Designing a nanobody against orotate phosphoribosyltransferase

An arginine projects from a helix of the target, a Terrabacteria group orotate phosphoribosyltransferase, amid acidic and hydrophobic neighbors. Facing it is a 120-residue nanobody. All structures and binding outcomes here come from computation, and none has been measured.

Target sequence: METSVRLDDQAILQILKDTGAIRHGHFVLTSGRHSDTYVQCARVMESPRTTVDLAREAALRLPEDVRSSVDLVISPAVGGITFGFAMGYVLGVDFIFAERQAGVMTLRRSFEIPQEANVLVCEDVVTTGGSVKEVCDLVEDAGATVAGVVSIIDRKTDRKFDAPFFPLLGLEVASWTPEECELCAKGGKAESLGSRKLAK

Starting nanobody: QVQLQESGGGLVQAGGSLRLSCAASGSLSSFNRVGWYRQAPGKQRELVAHSYIDGLIFYADSVKGRFTISRDNAKNTVYLQMNSLKPEDTAVYYCNAMRGETLLGRVVYWGQGTQVTVSS

Structure prediction before any mutation:
Amino acid sequence: METSVRLDDQAILQILKDTGAIRHGHFVLTSGRHSDTYVQCARVMESPRTTVDLAREAALRLPEDVRSSVDLVISPAVGGITFGFAMGYVLGVDFIFAERQAGVMTLRRSFEIPQEANVLVCEDVVTTGGSVKEVCDLVEDAGATVAGVVSIIDRKTDRKFDAPFFPLLGLEVASWTPEECELCAKGGKAESLGSRKLAK
Amino acid sequence: QVQLQESGGGLVQAGGSLRLSCAASGSLSSFNRVGWYRQAPGKQRELVAHSYIDGLIFYADSVKGRFTISRDNAKNTVYLQMNSLKPEDTAVYYCNAMRGETLLGRVVYWGQGTQVTVSS
């Protein structure tokens, strides 16, 4: 019935490495800084099975009162949608998402947050949590409560939201200016990934 | 309207076993989550076990390894097998079922409860 299978942090990290969601190397970030780590959780979510496995572990890690009280899952589009859907699936509740319209995070598609609902906010990667904060505000503006925030990765920066936060994996990533890059000093050459815009 | 009816409670000596049943008046497969709660005199109601339709199962730490939740969709019945019972397991046990509802978030149904008494 219940599998006794749990995913400890090392198993989660290995999944992220095997899928390519985390790559170690020498990278140029969109900020122009160099880093030894590249993060793209969309690679995990190519596999629905893997996404559901991570969602099951995230649900098992929630405090009992949070897990049992959730009425609805919401995510900011687009990065959080598939993980948020998987969380709704494993928790047996509905899932909706918010998206930007003219730069403003909003509910579209006739989605509604029920008044007095306990809502779980789900994201794939949290850095500062700006998008998460905007979704939390939408939840509260609807007269509902944010039961918590769940993510696959926490980049461990200063957070912009106050709700309880339950990441699966905390990840500290080294970064440098190009002039201070330790990997360049060792003779390496940084590569650009994710090519929306080339490095500054 | 769904009704839940528990049965199988009673008096048992410590170390013994009981099997609780919860019969649902509607299709059990329509519920995303079923479970058992308990309430001892003077205490708050606490979770014992949840079983989600996708196979996720949660047990309270106090019962893990001793209790097993299961369901039989053909019989529309939820079970709680309770082994190695202790006096602190004495409580009224309630069956619970939850269905996700888009406009309401979720709807939760409760049974009337069945008494379990574990004597030393």
């Amino acid at each position: 019935m219940e599998t006794s299978v749990r995913l400890d942090d090392q198993a989660i990290l290995q999944i992220l490495k095997d899928t390519g969601a985390i790559r170690h190397g020498h990278f140029v970030l969109t900020s122009g800084r160099h880093s030894d780590t590249y993060v793209q959780c969309a690679r995990v979510m190519e596999s629905p099975r893997t996404t559901v496995d991570l969602a099951r572990e995230a649900a098992l890690r929630l405090p009992e009162d949070v897990r049992s009280s959730v009425d609805l899952v919401i995510s900011p589009a687009v990065g959080g949608i598939t993980f948020g859907f998987a969380m709704g699936y494993v928790l047996g509740v509905d899932f909706i998402f918010a998206e930007r319209q003219a730069g403003v995070m909003t509910l579209r598609r006739s989605f509604e947050i029920p008044q007095e609902a306990n809502v779980l906010v789900c994201e794939d990667v949290v850095t500062t949590g700006g998008s998460v904060k905007e979704v939390c505000d939408l939840v509260e503006d609807a007269g509902a409560t944010v039961a918590g925030v769940v993510s696959i990765i926490d980049r461990k920066t200063d957070r912009k939201f106050d709700a309880p936060f339950f990441p699966l994996l905390g990840l500290e990533v080294a970064s440098w200016t190009p002039e201070e890059c330790e990997l360049c000093a060792k003779g390496g050459k940084a590569e650009s990934l994710g090519s929306r815009k080339l490095a500054k | 309207q769904v009704q839940l009816q528990e049965s199988g409670g009673g008096l048992v000596q410590a170390g013994g076993s009981l099997r609780l049943s919860c019969a649902a008046s509607g299709s059990l497969s329509s519920f995303n989550r079923v479970g058992w709660y308990r309430q001892a005199p003077g205490k708050q109601r606490e979770l014992v076990a949840h079983s989600y339709i996708d196979g996720l199962i949660f047990y309270a730490d106090s019962v893990k390894g001793r209790f097993t939740i299961s369901r039989d969709n053909a019989k529309n019945t939820v079970y709680l097998q309770m082994n190695s019972l202790k006096p602190e397991d004495t409580a009224v046990y309630y069956c619970n079922a939850m269905r996700g509802e888009t406009l309401l978030g979720r709807v939760v149904y409760w049974g009337q409860g069945t008494q379990v008494t574990v004597s030393s």

The arginine is the target's R67. Numbering runs sequentially along each chain, without an antibody scheme, and substitutions are always in the binder. Each trial is compared with the current lead, initially the starting nanobody.

Trial 1. What follows from L to I at position 28, F to D at 58 and E to R at 101? In CDR2, F58 packs against the target's R67; E101 grazes its D94, and L28 has no steady contact.

Prediction: The set greatly destabilizes the complex. No reliable pose emerges, so no contacts explain why.

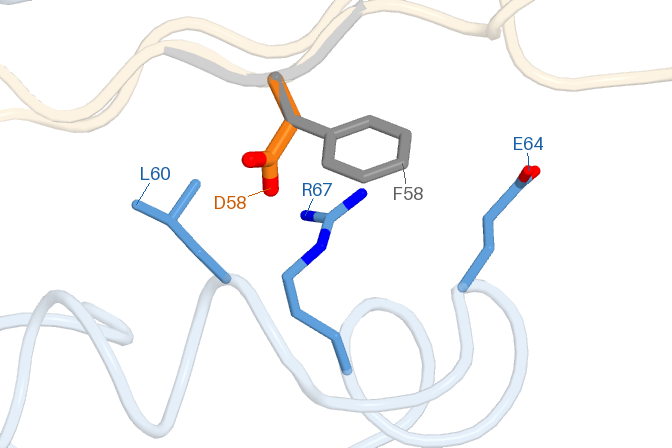
F to D at 58, overlaid on the earlier pose near L60, E64 and R67, with the old side chain gray, the new orange and target residues blue. These views use one predicted model apiece and draw its polar contacts as dashes; the text goes by what most predictions agree on, which may be fewer bonds.

Trial 2. How about N to P at position 32, R to G at 33 and F to L at 58? In CDR1, N32 rests on the target's G92, while R33 hydrogen-bonds to its S68 backbone, near the like-charged R67 that F58 touches.

Prediction: The complex is strongly destabilized, with no dependable pose. Proline and glycine may reshape CDR1.

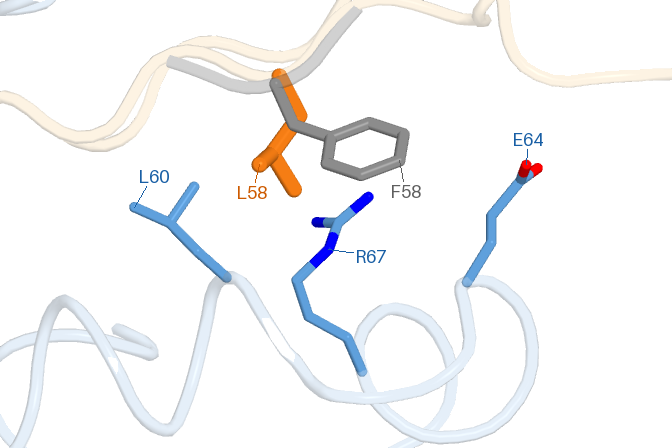
F to L at 58, overlaid on the earlier pose near target L60, E64 and R67.

Trial 3. What of F to Y at position 58, against the target's R67, with E to L at 101, beside its D94?

Prediction: Although tyrosine keeps the ring, the pair sharply destabilizes the complex. The pose is uncertain and the cause unresolved.

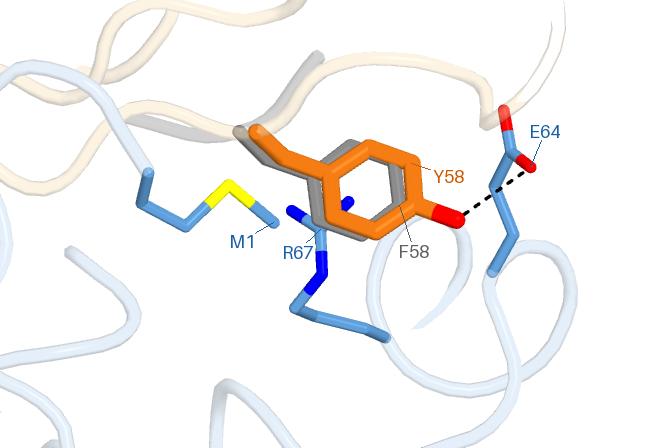
F to Y at 58, with target M1, E64 and R67.

Trial 4. What happens with D to G at position 54, F to D at 58 and G to R at 100? D54 salt-bridges the target's R56 and packs on its Y89, F58 lies against its R67, and G100 in CDR3 skims its G92.

Prediction: These stabilize the complex and become the current lead. The pose shifts: D58 salt-bridges the target's R67, R100 salt-bridges its D71, and G54 only brushes its Y89 and V90. Binder H50 and Y52 lose their hydrogen bonds to R67, but R33 escapes its repulsion. Matched charges probably help, though D58 also appeared in trial 1 and cannot take sole credit.

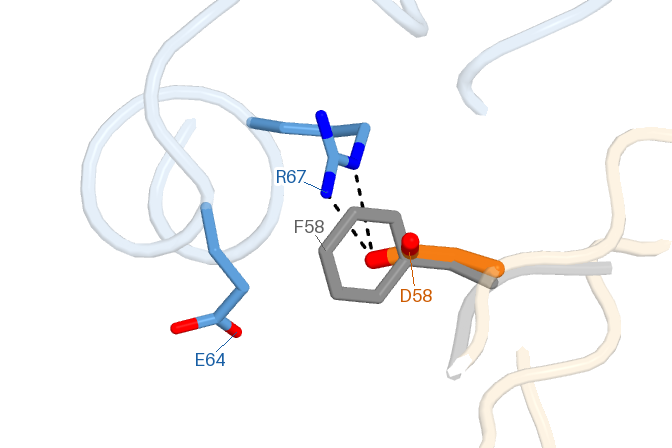
F to D at 58, with target E64 and R67.

Trial 5. Now what about G to D at position 54 and I to L at 57? G54 grazes the target's Y89 and V90; I57 packs on its E2 and bonds, backbone-mediated, to its S4.

Prediction: Stability falls steeply, and no trustworthy pose remains. Aspartate 54 may no longer suit the shifted arrangement.

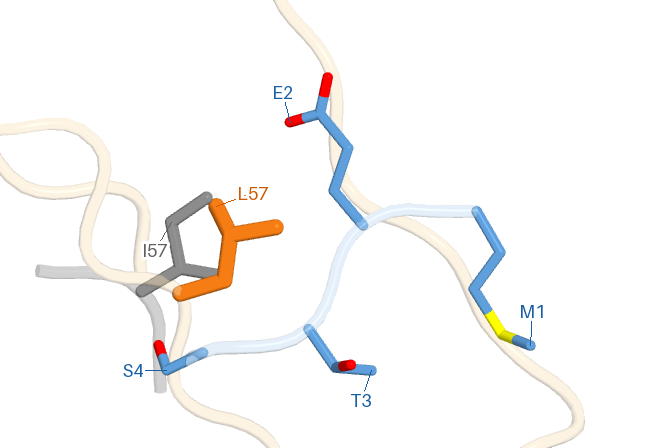
I to L at 57, with target M1, E2, T3 and S4.

Trial 6. What do H to N at position 50 and G to A at 55 do? H50 lightly touches the target's E64 and S68, and G55 its S4.

Prediction: They greatly destabilize the complex, leaving no credible pose. Such faint contacts hardly explain it; CDR2's shape may matter.

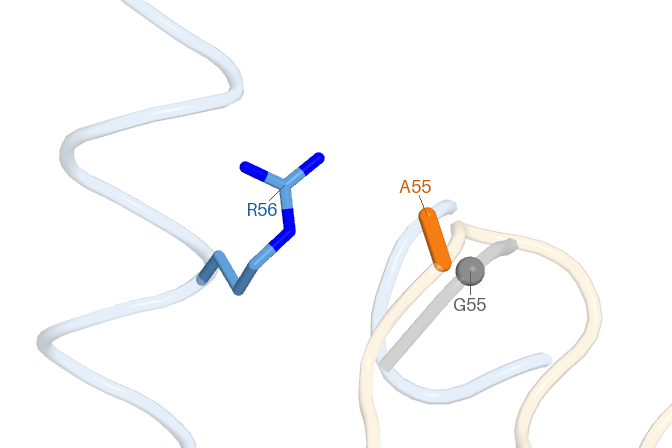
G to A at 55, with target R56.

Trial 7. How do R to Y at position 33, Y to L at 52 and G to N at 54 fare? R33 bonds to the target's S68 backbone, Y52 packs on its L91, and G54 skims its Y89 and V90.

Prediction: The complex is destabilized. N54 gains a hydrogen bond to the target's Y89 backbone, but Y33 and L52 barely reach their old partners. The lost bond and packing likely outweigh the gains.

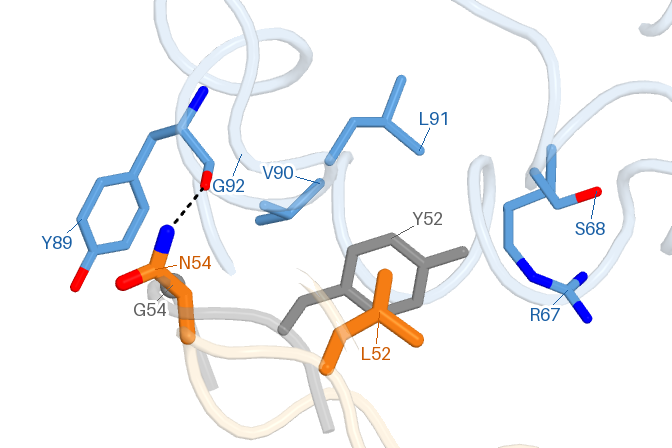
Y to L at 52 and G to N at 54, with target R67, S68, Y89, V90, L91 and G92.

Trial 8. And R to L at position 33, G to E at 54 and L to F at 56? R33 holds the target's S68 backbone, G54 brushes its Y89, and L56 packs on its L60.

Prediction: Destabilization is large, with no settled pose. Leucine's side chain cannot hydrogen-bond, and the bulkier residues may crowd CDR2.

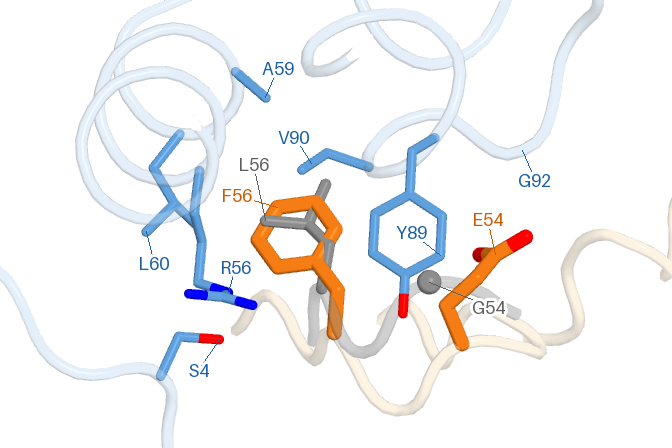
L to F at 56 and G to E at 54, with target R56, A59, L60, Y89 and V90.

Trial 9. What comes of R to K at position 33, Y to D at 52 and D to E at 58? These contact the target's S68, L91 and R67 respectively.

Prediction: The trio strongly destabilizes the complex and yields no reliable pose. Charges at 33 and 58 survive, so altered reach, or an acid facing hydrophobic L91, may be responsible.

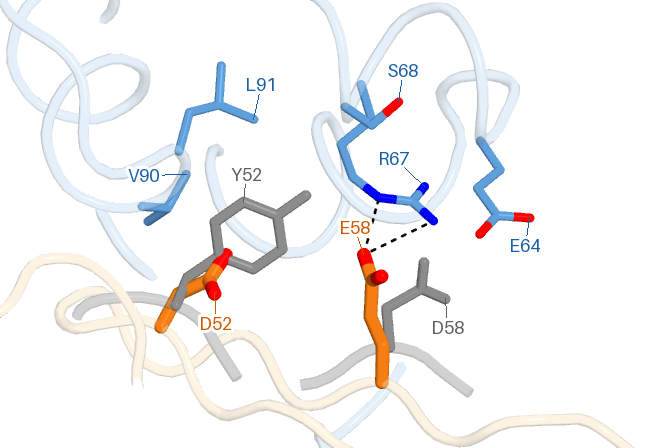
D to E at 58 and Y to D at 52, with target E64, R67, S68 and L91.

Trial 10. What if we make R to S at position 33 and D to Q at 58, where the old residues bond to the target's S68 and R67?

Prediction: The complex is heavily destabilized, its pose undetermined. Serine is short, and neutral glutamine cannot form a salt bridge; either could matter.

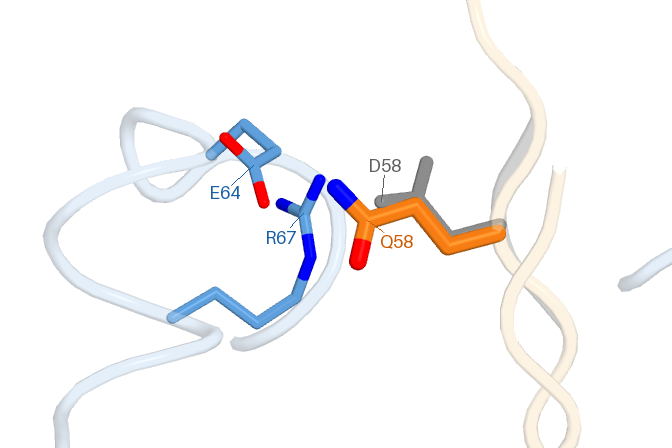
D to Q at 58, overlaid on the earlier pose near target E64 and R67.

Trial 11. What about M to V at position 98 and L to G at 104, in CDR3? M98 has no steady contact, while L104 packs on the target's P114.

Prediction: The pair stabilizes the complex and is carried forward. V98 stays off the target, G104 barely meets P114, and binder R106 loses a bond to the target's S68. The contacts offer no explanation; perhaps the loop settles more easily.

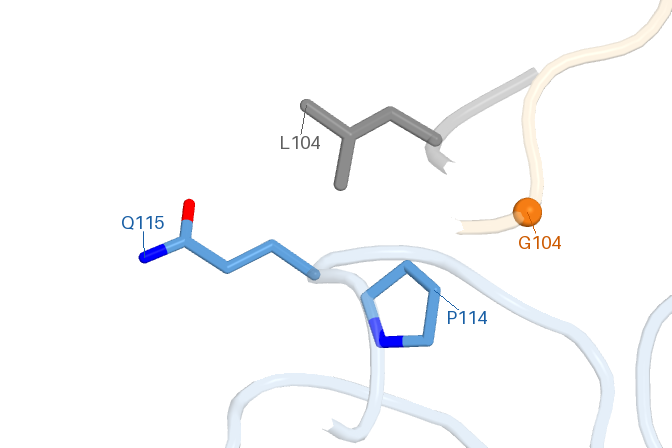
L to G at 104, with target P114 and Q115.

Trial 12. Where do D to N at position 58 and Y to I at 59 take us? D58 salt-bridges the target's R67 near its like-charged E64; Y59 bonds to its E2 backbone and packs on its T3.

Prediction: Toward a much less stable complex, without a dependable pose. Any relief from E64 seems insufficient to cover losing both charge and tyrosine.

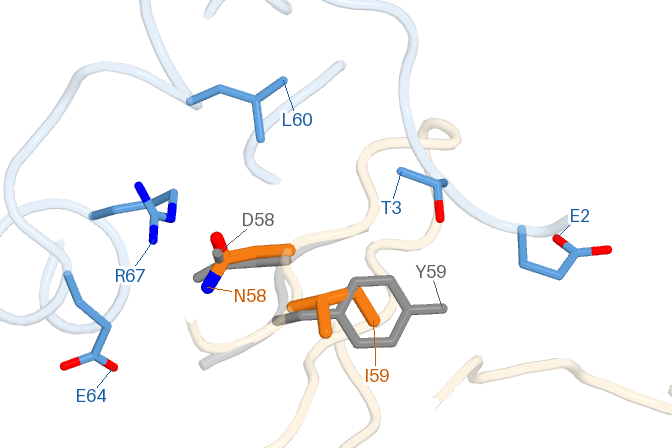
D to N at 58 and Y to I at 59, with target E2, T3, E64 and R67.

Trial 13. What results from N to D at position 32, I to L at 57 and R to H at 100? N32 bonds to the target's G92 backbone, I57 contacts its E2 and S4, and R100 bonds to its V70 backbone and salt-bridges D71.

Prediction: The set destabilizes the complex. L57 keeps its contacts, but D32 loses the hydrogen bond, and H100 bonds to G92 instead of V70 and D71. Histidine, shorter and mostly neutral, probably substitutes poorly.

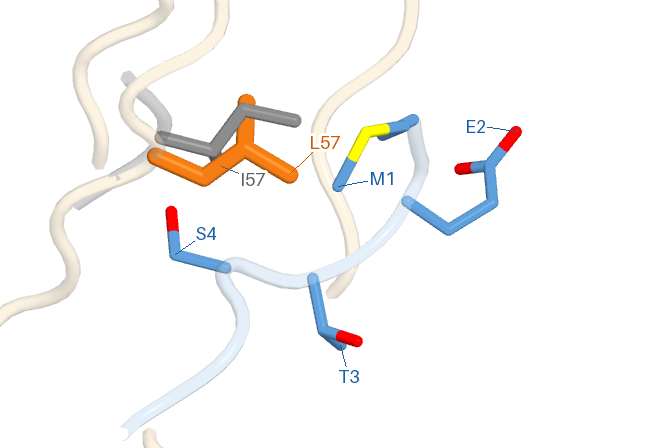
I to L at 57, with target M1, E2, T3 and S4.

Trial 14. What of F to L at position 31, R to Q at 99 and T to H at 102, none of which steadily touches the target?

Prediction: Together they stabilize the complex, giving a new current lead. Only H102 reaches the target, grazing D94, which explains little.

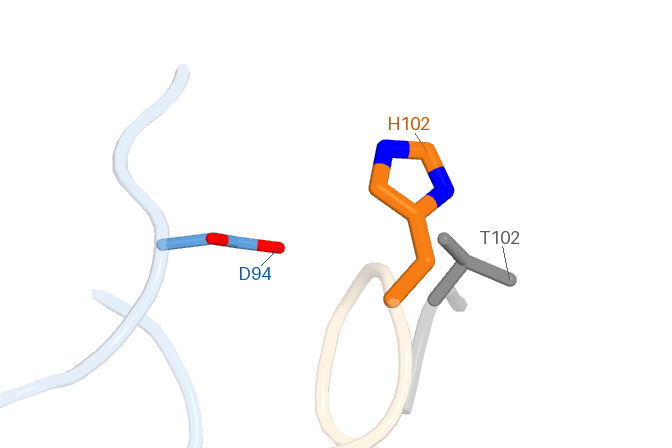
T to H at 102, with target D94.

Trial 15. How do Y to K at position 59 and R to H at 100 turn out? Y59 bonds to the target's E2 backbone, and R100 to its V70 and D71.

Prediction: The complex is destabilized. K59 loses steady contact, and H100 merely packs on the target's D71 and V93. The missing polar bonds are the likely cost.

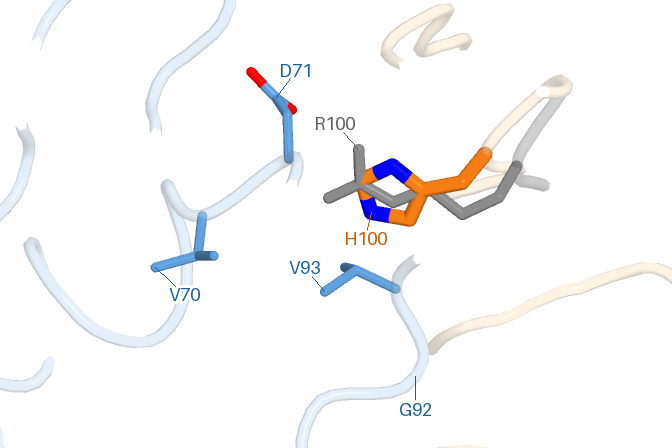
R to H at 100, with target V70, D71, G92 and V93.

Trial 16. What happens with Y to F at position 52, G to V at 104 and R to E at 106? Y52 packs on the target's L91, G104 skims its D71, and R106 salt-bridges that aspartate.

Prediction: They greatly destabilize the complex. F52 still packs on L91 and V104 loses contact, while E106 puts acid beside acid at D71. That repulsion is the likeliest cause.

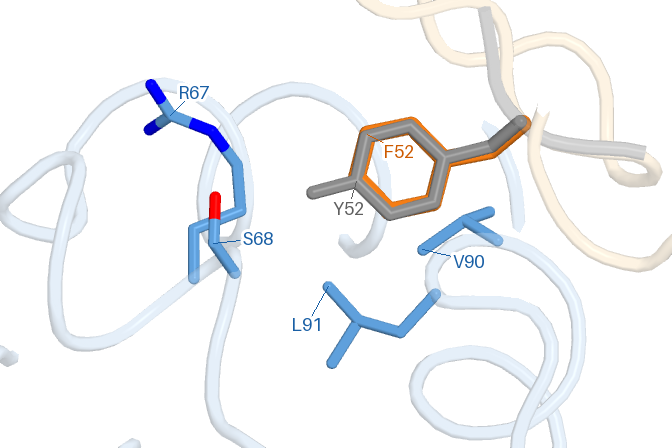
Y to F at 52, with target R67, S68, V90 and L91.

Trial 17. And D to K at position 58, Y to F at 59 and R to K at 100? The old residues bond to the target's R67, E2 and D71 respectively.

Prediction: Stability drops sharply, and no credible pose appears. Lysine 58 would plausibly repel R67, and phenylalanine lacks tyrosine's hydroxyl.

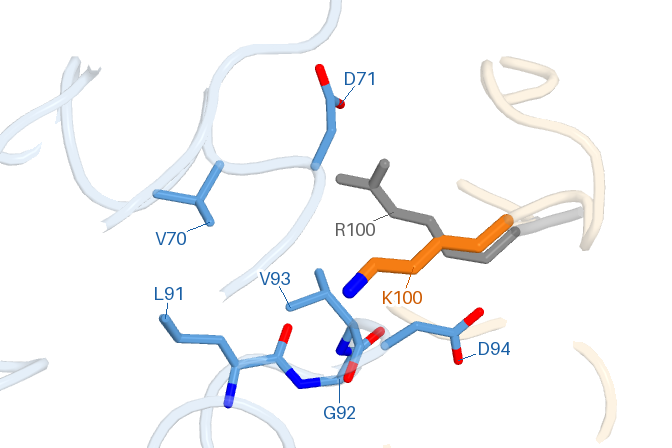
R to K at 100, overlaid on the earlier pose near target V70, D71, G92 and V93.

Trial 18. What do R to K at position 100 and G to M at 104 bring? R100 holds the target's V70 and D71, and G104 brushes D71.

Prediction: The pair destabilizes the complex. M104 packs on the target's D71, P114 and A117, but K100 only grazes D71 and G92. Charge alone seems insufficient without arginine's reach and broad hydrogen-bonding group.

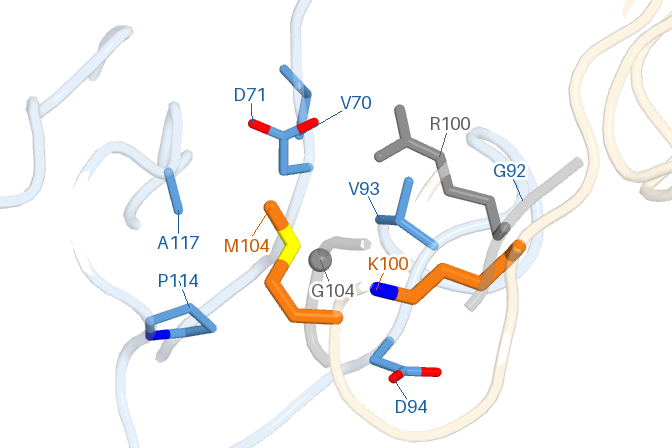
R to K at 100 and G to M at 104, with target V70, D71, G92, P114 and A117.

The best design is that of trial 14, which also carries the substitutions of trials 4 and 11. It is predicted to form a far more stable complex than the start, with moderate confidence in its interface.

Final nanobody: QVQLQESGGGLVQAGGSLRLSCAASGSLSSLNRVGWYRQAPGKQRELVAHSYIGGLIDYADSVKGRFTISRDNAKNTVYLQMNSLKPEDTAVYYCNAVQREHLGGRVVYWGQGTQVTVSS

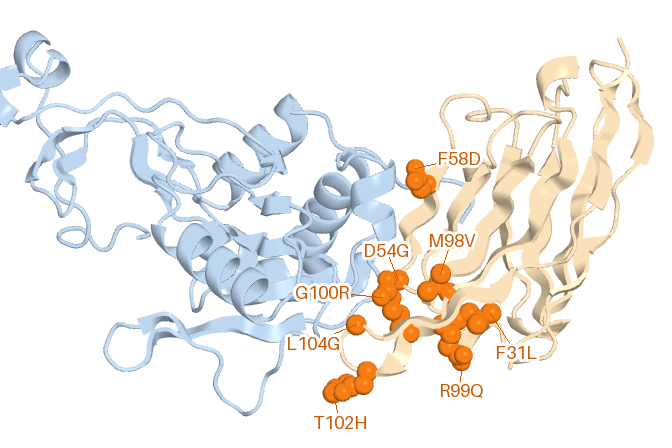
The final complex, target pale blue and binder pale orange, with side chains that differ from the start as orange spheres.

What does this target want? The predictions favor complementary charges: aspartate at binder position 58 facing the target's R67, and arginines at 100 and 106 facing its D71. Around these, they favor binder N32, R33 and Y59 hydrogen-bonding to the target's backbone at G92, S68 and E2. Packing comes from an aromatic ring at 52 on the target's L91, leucine at 56 on its L60, and an aliphatic residue at 57 beside its N-terminus.

They also favor glycine at 54, 55 and 104, and disfavor an acid at 106, histidine or lysine at 100, and replacing aspartate 58. Since every trial combines substitutions, each single-position preference remains an inference.